Designing a minibinder for a HAD hydrolase-like protein

The target is a HAD hydrolase-like protein from Streptosporangiaceae.

Target sequence: MSKSYLIGDRSSDIAAARAAGVRPILVRTGDGRTTEQAWGDAPACRVVDDLVAAAVEVVGGCSTGRRCTDSAL

Starting binder: SKKKRIIIIATEDQQAIAVQGSDGKWLAIKFGKDGTAEAKLADTLEEAEAFAKTPIEDPMPEDEALDRLRDFADS

Structure prediction before any mutation:
């Protein structure tokens, strides 16, 4: 069973993922640090350092749900 | 901004990802159980999915496959 993620660096990427029913992840490369900073204490989704970190996250899985349930939204 | 789409393709024996680059090409990576992987550059998602659903034939260390992903992300 396949799962889809959209990896982006701006809030508009996160909004596009949600509108498409795809799981969003923010990367800190590109504009991502600025986007993360704008969210402050209420991150809109999971944040990782770069695309490789995103790939490791999705393949390694969120086995305990800690990172997936950390109130990022 | 550069959007990357990651698709997880799971089978009973292995997990795989397909990552789309900015030019529309895909890097598919199959992950084995012993820290091995296999990577292929594909023109379409269909090609990447077909690759992901077959056994690993030319294994490489998982770290090498992730380095190819890093290079892909930079291109």
């Amino acid at each position: 069973m396949s799962k889809s993620y959209l990896i982006g660096d701006r809030s508009s990427d996160i909004a596009a993922a949600r509108a498409a029913g795809v799981r969003p992840i923010l990367v800190r490369t590109g504009d991502g640090r600025t986007t993360e900073q704008a969210w402050g204490d209420a991150p809109a989704c999971r944040v990782v350092d770069d695309l490789v970190a995103a790939a490791v996250e999705v393949v390694g899985g969120c086995s305990t749900g800690r990172r997936c349930t950390d109130s990022a939204l | 901004s550069k959007k990357k789409r990651i698709i997880i393709i799971a089978t009973e024996d292995q997990q795989a990802i397909a990552v789309q680059g900015s030019d529309g090409k895909w890097l598919a990576i199959k992950f084995g159980k012993d820290g091995t992987a296999e990577a292929k550059l594909a023109d379409t998602l269909e090609e990447a999915e077909a690759f992901a659903k077959t056994p690993i034939e030319d294994p490489m260390p998982e770290d090498e496959a992730l380095d190819r992903l890093r290079d892909f992300a930079d291109s």

Every structure and outcome here comes from computation rather than measurement.

Problem 1. Binder V19 and A73 both rest against target L51. Is V19I+A73V expected to keep, gain or lose binding?

Solution. It is likely to lose binding, so the starting design remains the current lead. No reliable bound arrangement emerges. The larger side chains may crowd L51, though neither can be blamed individually.

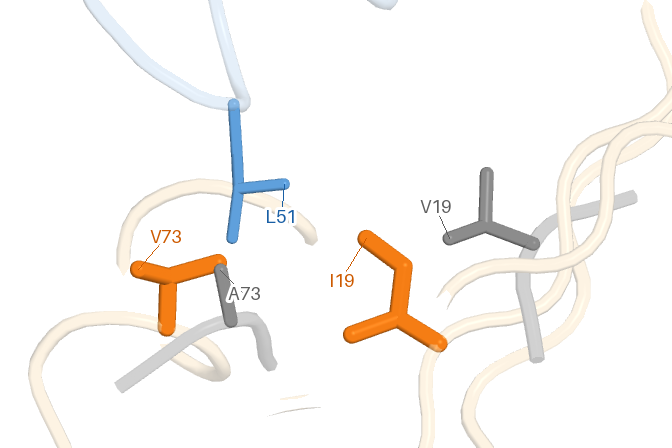
V19I+A73V beside target L51, with old side chains gray, new ones orange and target residues blue. The close-ups each come from a single predicted structure, whose polar contacts are dashed; the text counts only contacts that most of the models share.

Problem 2. A10, in the binder's first strand, has no steady target contact. Is A10P predicted to be affinity-enhancing, affinity-reducing or neutral?

Solution. It is predicted to enhance affinity and becomes the current lead. P10 only grazes target S2, so any benefit may come from proline restricting the backbone.

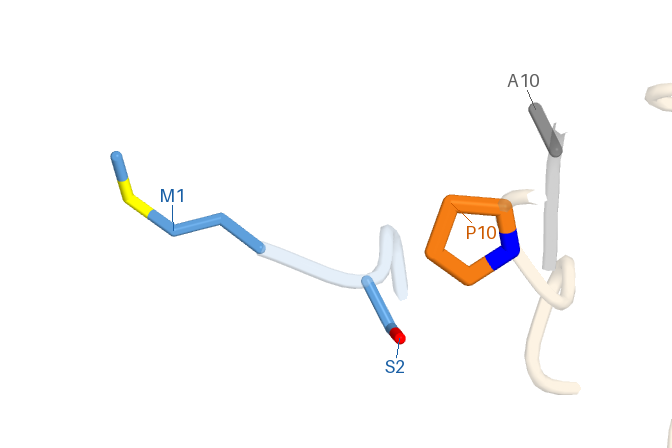
A10P beside target M1 and S2.

Problem 3. On the binder's second helix, L66 touches target V52 and V56, while L69 touches target L51 and V52. How does L66F+L69I affect binding?

Solution. Predicted binding stays about the same, and the changes are dropped. F66 reaches target A55, V56 and V59, while I69 keeps its partners. Binder I6 also meets target V58, and binder Q15 hydrogen-bonds to the target V59 backbone. Added contacts need not bring a gain.

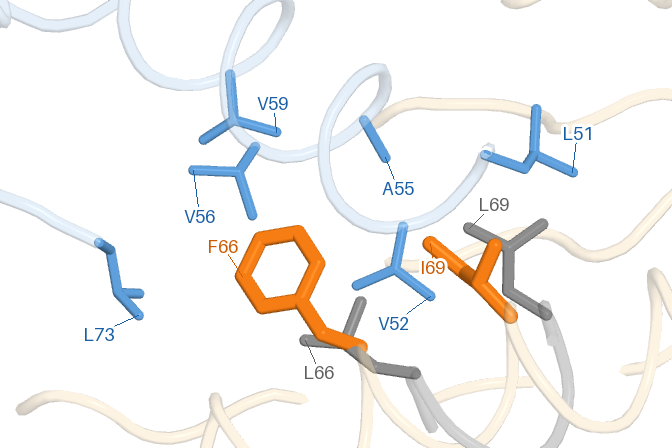
L66F+L69I with target L51, V52, A55, V56 and V59.

Problem 4. Binder P10 grazes target S2, and L66 lies against target V52 and V56. Does P10F+L66M retain less affinity than the current lead?

Solution. Yes, it is predicted to retain less and is set aside. The variant cannot be placed confidently on the target. Losing proline's rigidity may matter, but methionine could also contribute.

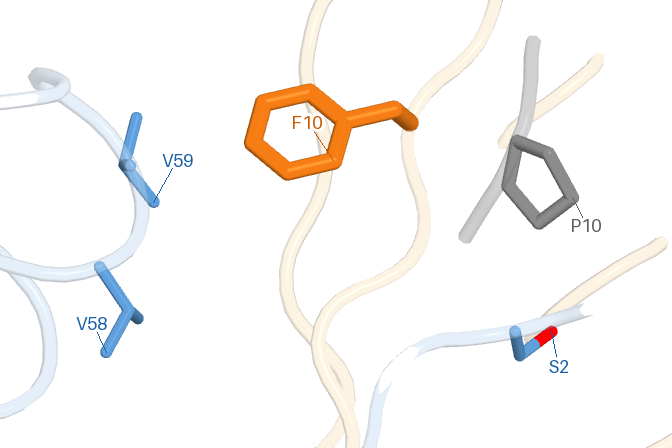
P10F overlaid on the earlier pose, with target S2, V58 and V59.

Problem 5. Binder I6, in the first strand, shares a backbone hydrogen bond with target Y5 and touches target I7, L51, A54 and A55. Would I6L bind better or worse?

Solution. Better, by prediction, and it becomes the current lead. Leucine keeps the backbone bond and nestles among target Y5, I7, A55 and V58. Branching farther from the backbone probably suits this hydrophobic space between strand and helix.

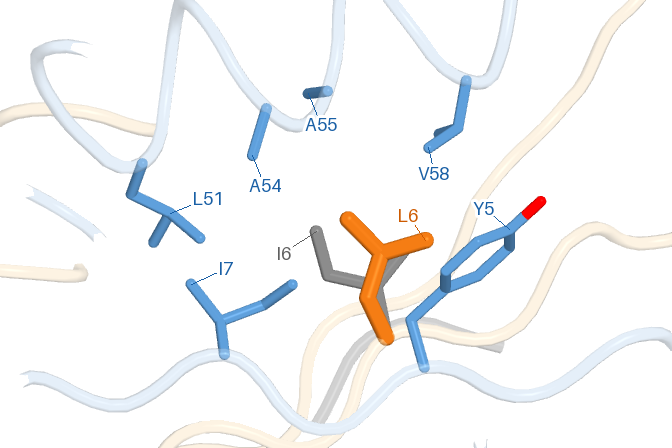
I6L among target Y5, I7, L51, A54, A55 and V58.

Problem 6. Binder L6 sits among target Y5, I7, A55 and V58, and R70, on the second helix, touches target V52. What affinity change is expected for L6A+R70L?

Solution. A large decrease is expected, so the current lead stands. No dependable pose results. Alanine probably leaves the hydrophobic space underfilled, although its effect is not separated from that of R70L.

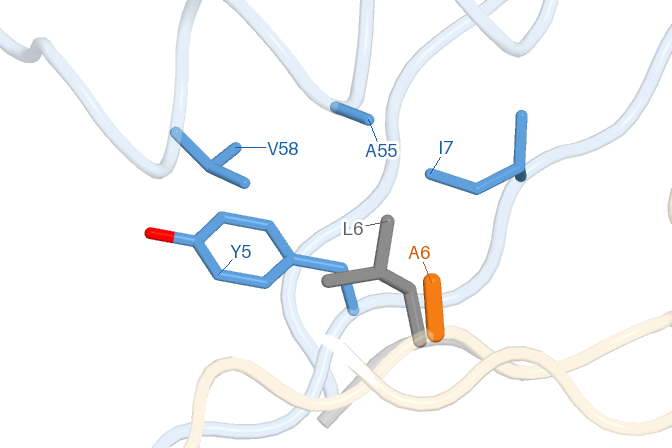
L6A overlaid on the earlier pose, with target Y5, I7, A55 and V58.

Problem 7. F31, in the binder's third strand, touches target V59, and binder R70 touches target V52. Should F31I+R70I keep, gain or lose binding?

Solution. It is predicted to lose a great deal and is discarded. Its placement is uncertain, so contacts cannot explain the loss or assign it to either change.

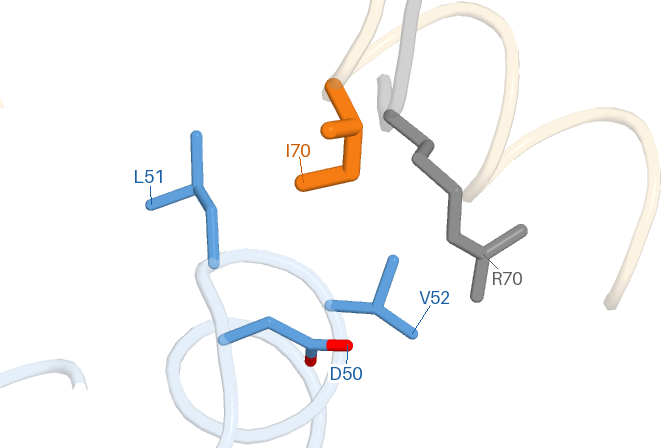
R70I beside target D50, L51 and V52.

Problem 8. E62, on the binder's second helix, has no lasting target contact. Is E62R affinity-enhancing, affinity-reducing or neutral?

Solution. It is computed to be neutral and is not kept. R62 brushes target V56, while binder S1 gains a hydrogen bond to target D9 and contact with target R10. These peripheral contacts apparently add little.

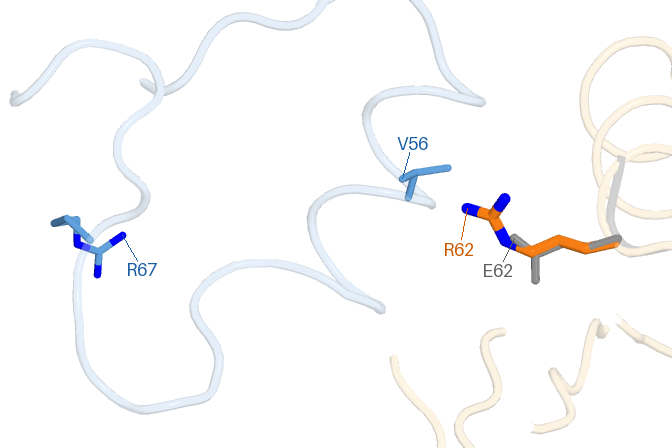
E62R with target V56 and R67.

Problem 9. A73, on the binder's second helix, rests against target L51. What does A73F do to binding?

Solution. It erodes predicted binding, so alanine stays. F73 still touches L51, but binder K3 loses contact with target L6. The bulky ring may nudge the partners apart.

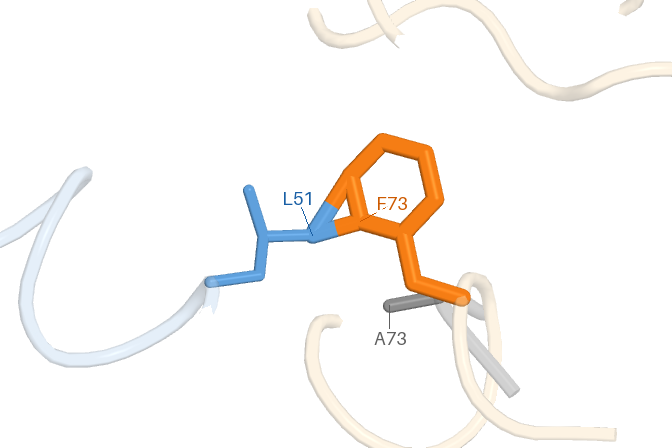
A73F beside target L51.

Problem 10. Binder L6 bonds to the target Y5 backbone and fills the neighbouring hydrophobic space; binder E62 has no steady partner. Does L6T+E62R retain less affinity than the current lead?

Solution. Yes, far less is predicted, and it is dropped. The binder shifts, with T6 merely skimming target L6 and I7, and R62 skimming target V59. Backbone bonds from binder K4 to target I7 and binder I8 to target K3 disappear. Since E62R alone is neutral, the small, polar threonine is the likely cause.

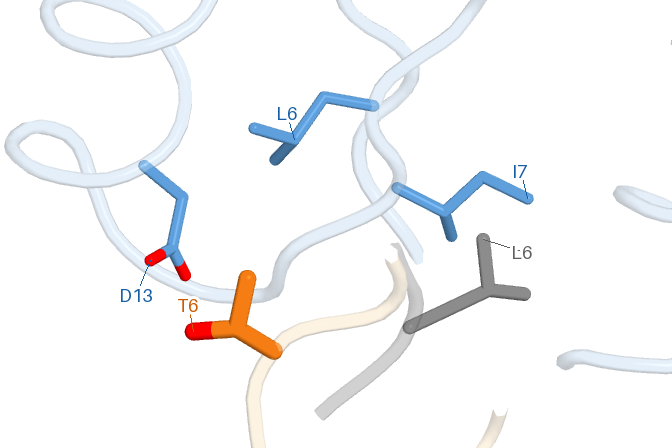
L6T with target L6, I7 and D13, the old binder overlaid on the new pose.

Problem 11. Binder I8, in the first strand, bonds to the target K3 backbone and touches target K3 and Y5. Binder loop residue T54 makes no steady contact. Would I8S+T54Q bind better or worse?

Solution. It is modelled to bind better and becomes the current lead. S8 keeps only the backbone bond, and Q54 stays unengaged. Binder S1, P10 and I17 gain contacts with target R10, M1 and A55, respectively. A smaller residue at 8 may let the binder settle, though the changes are not separated here.

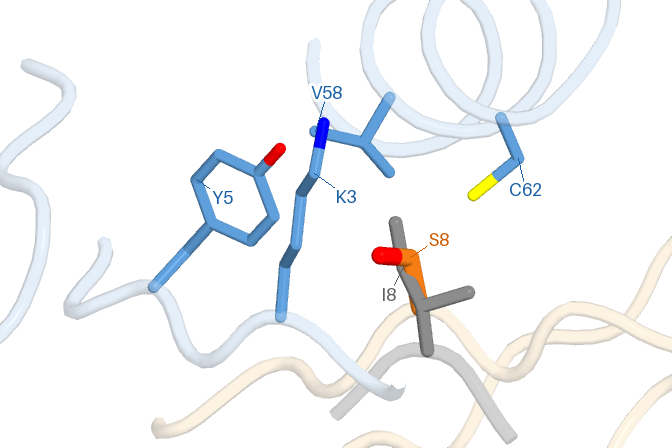
I8S with target K3, Y5, V58 and C62.

Problem 12. In the binder's second strand, Q15 touches target V59 and I17 touches target A55. What affinity change is expected for Q15S+I17F?

Solution. An increase is expected, and both changes carry forward. S15 still meets V59, while F17 spans A55 and V59; binder F31 loses its V59 contact. The aromatic ring plausibly covers the target helix better, perhaps with serine making room.

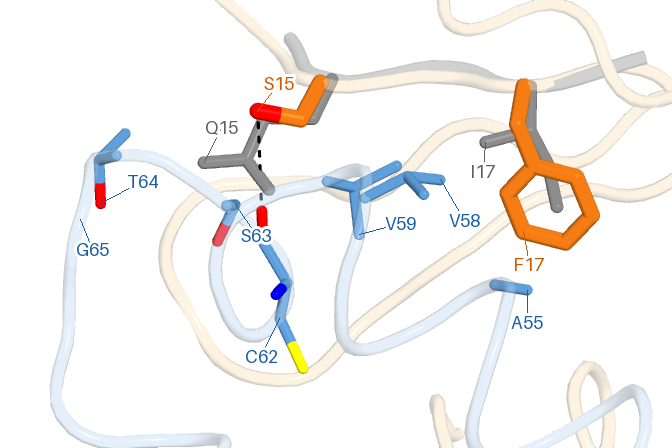
Q15S+I17F with target A55, V58, V59 and nearby residues.

Problem 13. Binder K3 touches target L6 and D13, binder I7 touches target S4, and binder K33 has no steady partner. Is K3E+I7G+K33V likely to keep, gain or lose binding?

Solution. A heavy loss is predicted, leaving the current lead in place. No trustworthy pose appears. Glutamate may repel target D13, and glycine may loosen the pairing strand, but no single change is isolated.

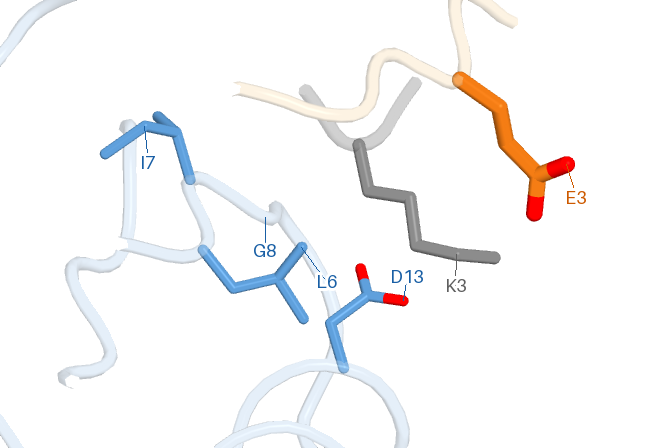
K3E overlaid on the earlier pose, with target L6, I7, G8 and D13.

Problem 14. Binder L6 contacts target Y5, I7, A55 and V58, and binder F17 covers target A55 and V59. Does L6V+F17I enhance affinity, reduce it or leave it alone?

Solution. It greatly reduces predicted affinity and is rejected. V6 keeps the backbone bond to Y5, but its side chain reaches only target I7. I17 touches only A55, and binder F31 returns to V59. Both smaller side chains probably leave hydrophobic surface poorly covered.

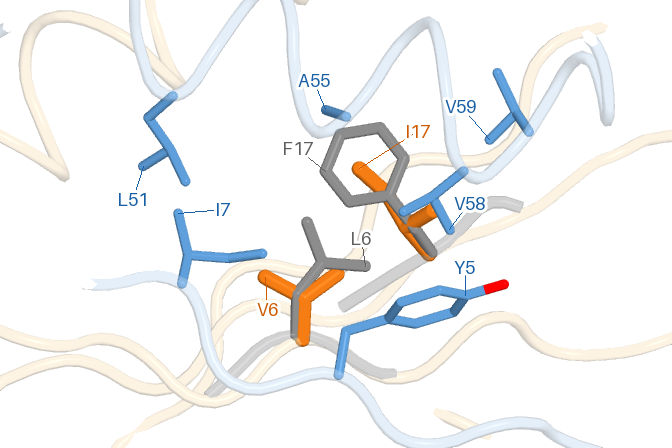
L6V+F17I with target Y5, I7, L51, A55, V58 and V59.

Problem 15. Binder loop residues Q14 and K33, like helical E62, lack steady target contacts. How does Q14G+K33D+E62R alter binding?

Solution. It boosts predicted binding and becomes the current lead. G14 and D33 remain unengaged, and R62 only brushes target V56, so contacts do not explain the gain. The earlier neutral result for E62R hints that the loop changes matter.

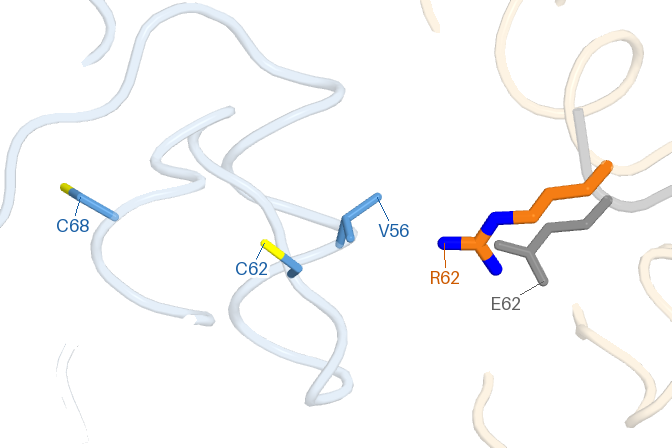
E62R with target V56, C62 and C68.

Problem 16. Binder S8 bonds to the target K3 backbone, and binder R70 leans on target V52. Does S8I+R70D retain less affinity than the current lead?

Solution. Yes, it is predicted to retain far less and is dropped. D70 hardly reaches V52. I8 bonds to target Y5 and touches target I7 and A55, taking the place of binder L6. Binder R5 replaces binder K3 against target L6 and D13, forming a salt bridge with D13, and binder K4 loses its backbone bond. The strand appears to slip by two residues.

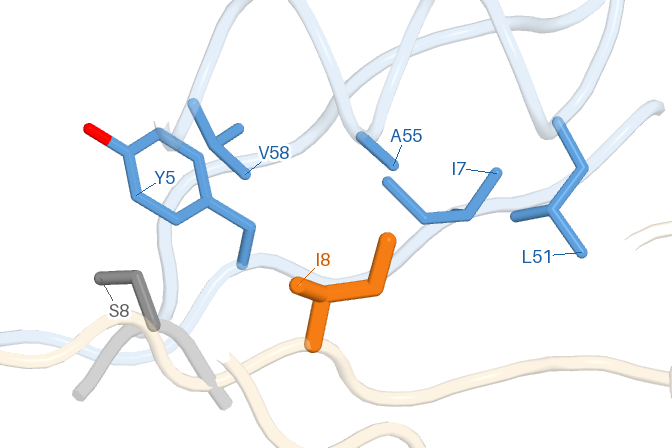
S8I with target Y5, I7, L51, A55 and V58, the old binder overlaid on the new pose.

Problem 17. Binder S8 pairs with target K3, and binder F17 lies across target A55 and V59. Would S8I+F17I bind better or worse?

Solution. Far worse, by prediction, so the current lead stays. The same slip appears: I8 bonds to target Y5 and touches target I7 and V58, while I17 only grazes target A55, V58 and V59. Isoleucine at 8 may compete for the space that binder L6 fills.

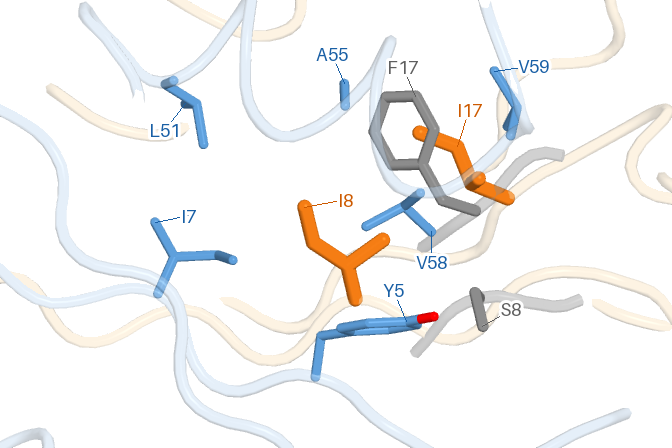
S8I+F17I with target Y5, I7, A55, V58 and V59, the old binder overlaid on the new pose.

Problem 18. Binder S8 pairs with target K3, while K53, on the binder's first helix, has no steady contact. What affinity change is expected for S8I+K53N?

Solution. A large decrease is expected, and the variant is discarded. N53 stays unengaged, yet the strand slips again, with I8 bonding to target Y5 and touching target I7 and A55. S8I, common to all three slipped variants, is the likely cause. Earlier designs hold I8 without slipping, so the effect seems to depend on the surrounding sequence.

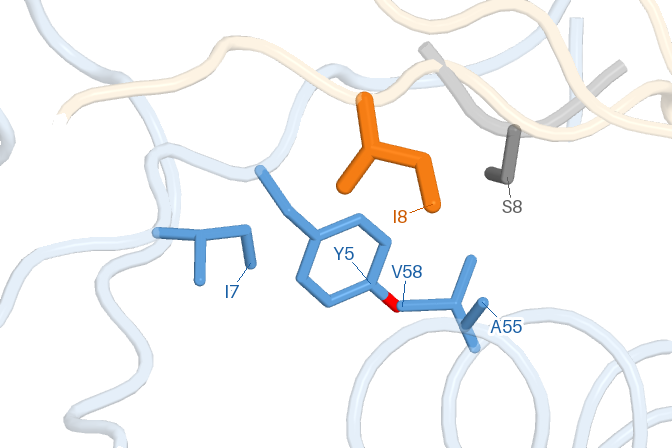
S8I with target Y5, I7, A55 and V58, the old binder overlaid on the new pose.

The best design is the variant from Problem 15, predicted to bind far better than the start. It carries I6L+I8S+A10P+Q14G+Q15S+I17F+K33D+T54Q+E62R.

Final binder: SKKKRLISIPTEDGSAFAVQGSDGKWLAIKFGDDGTAEAKLADTLEEAEAFAKQPIEDPMPRDEALDRLRDFADS

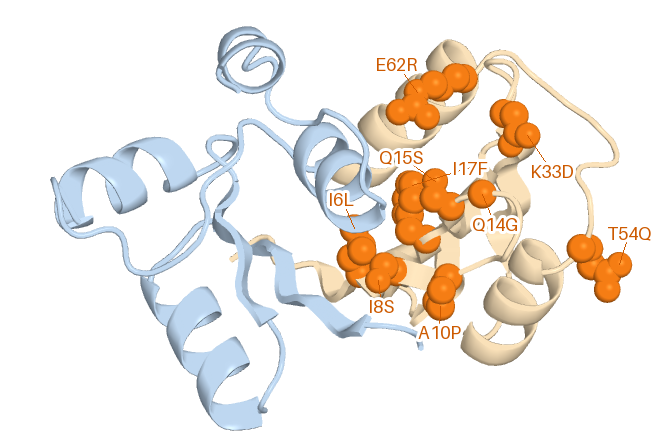
The final complex, with the target pale blue, the binder pale orange and side chains that differ from the start as orange spheres.

The predictions favor a binder that pairs a strand with the target's, joining the backbones of binder K4, L6 and S8 to target I7, Y5 and K3, respectively. On the binder, they favor leucine at 6 to fill the space between the target's strand and helix, small polar serine at 8, proline at 10, and aromatic phenylalanine at 17 over target A55 and V59. Binder K3 supplies a positive side chain beside target D13, while binder L66, L69, R70 and a small A73 cover target L51, V52 and V56.

They disfavor small or polar residues at binder position 6, bulk at 73, and isoleucine at 8, which can draw the strand out of register. An acidic residue at 3, glycine at 7 and replacements for R70 also warrant caution, although that evidence comes only from combined changes.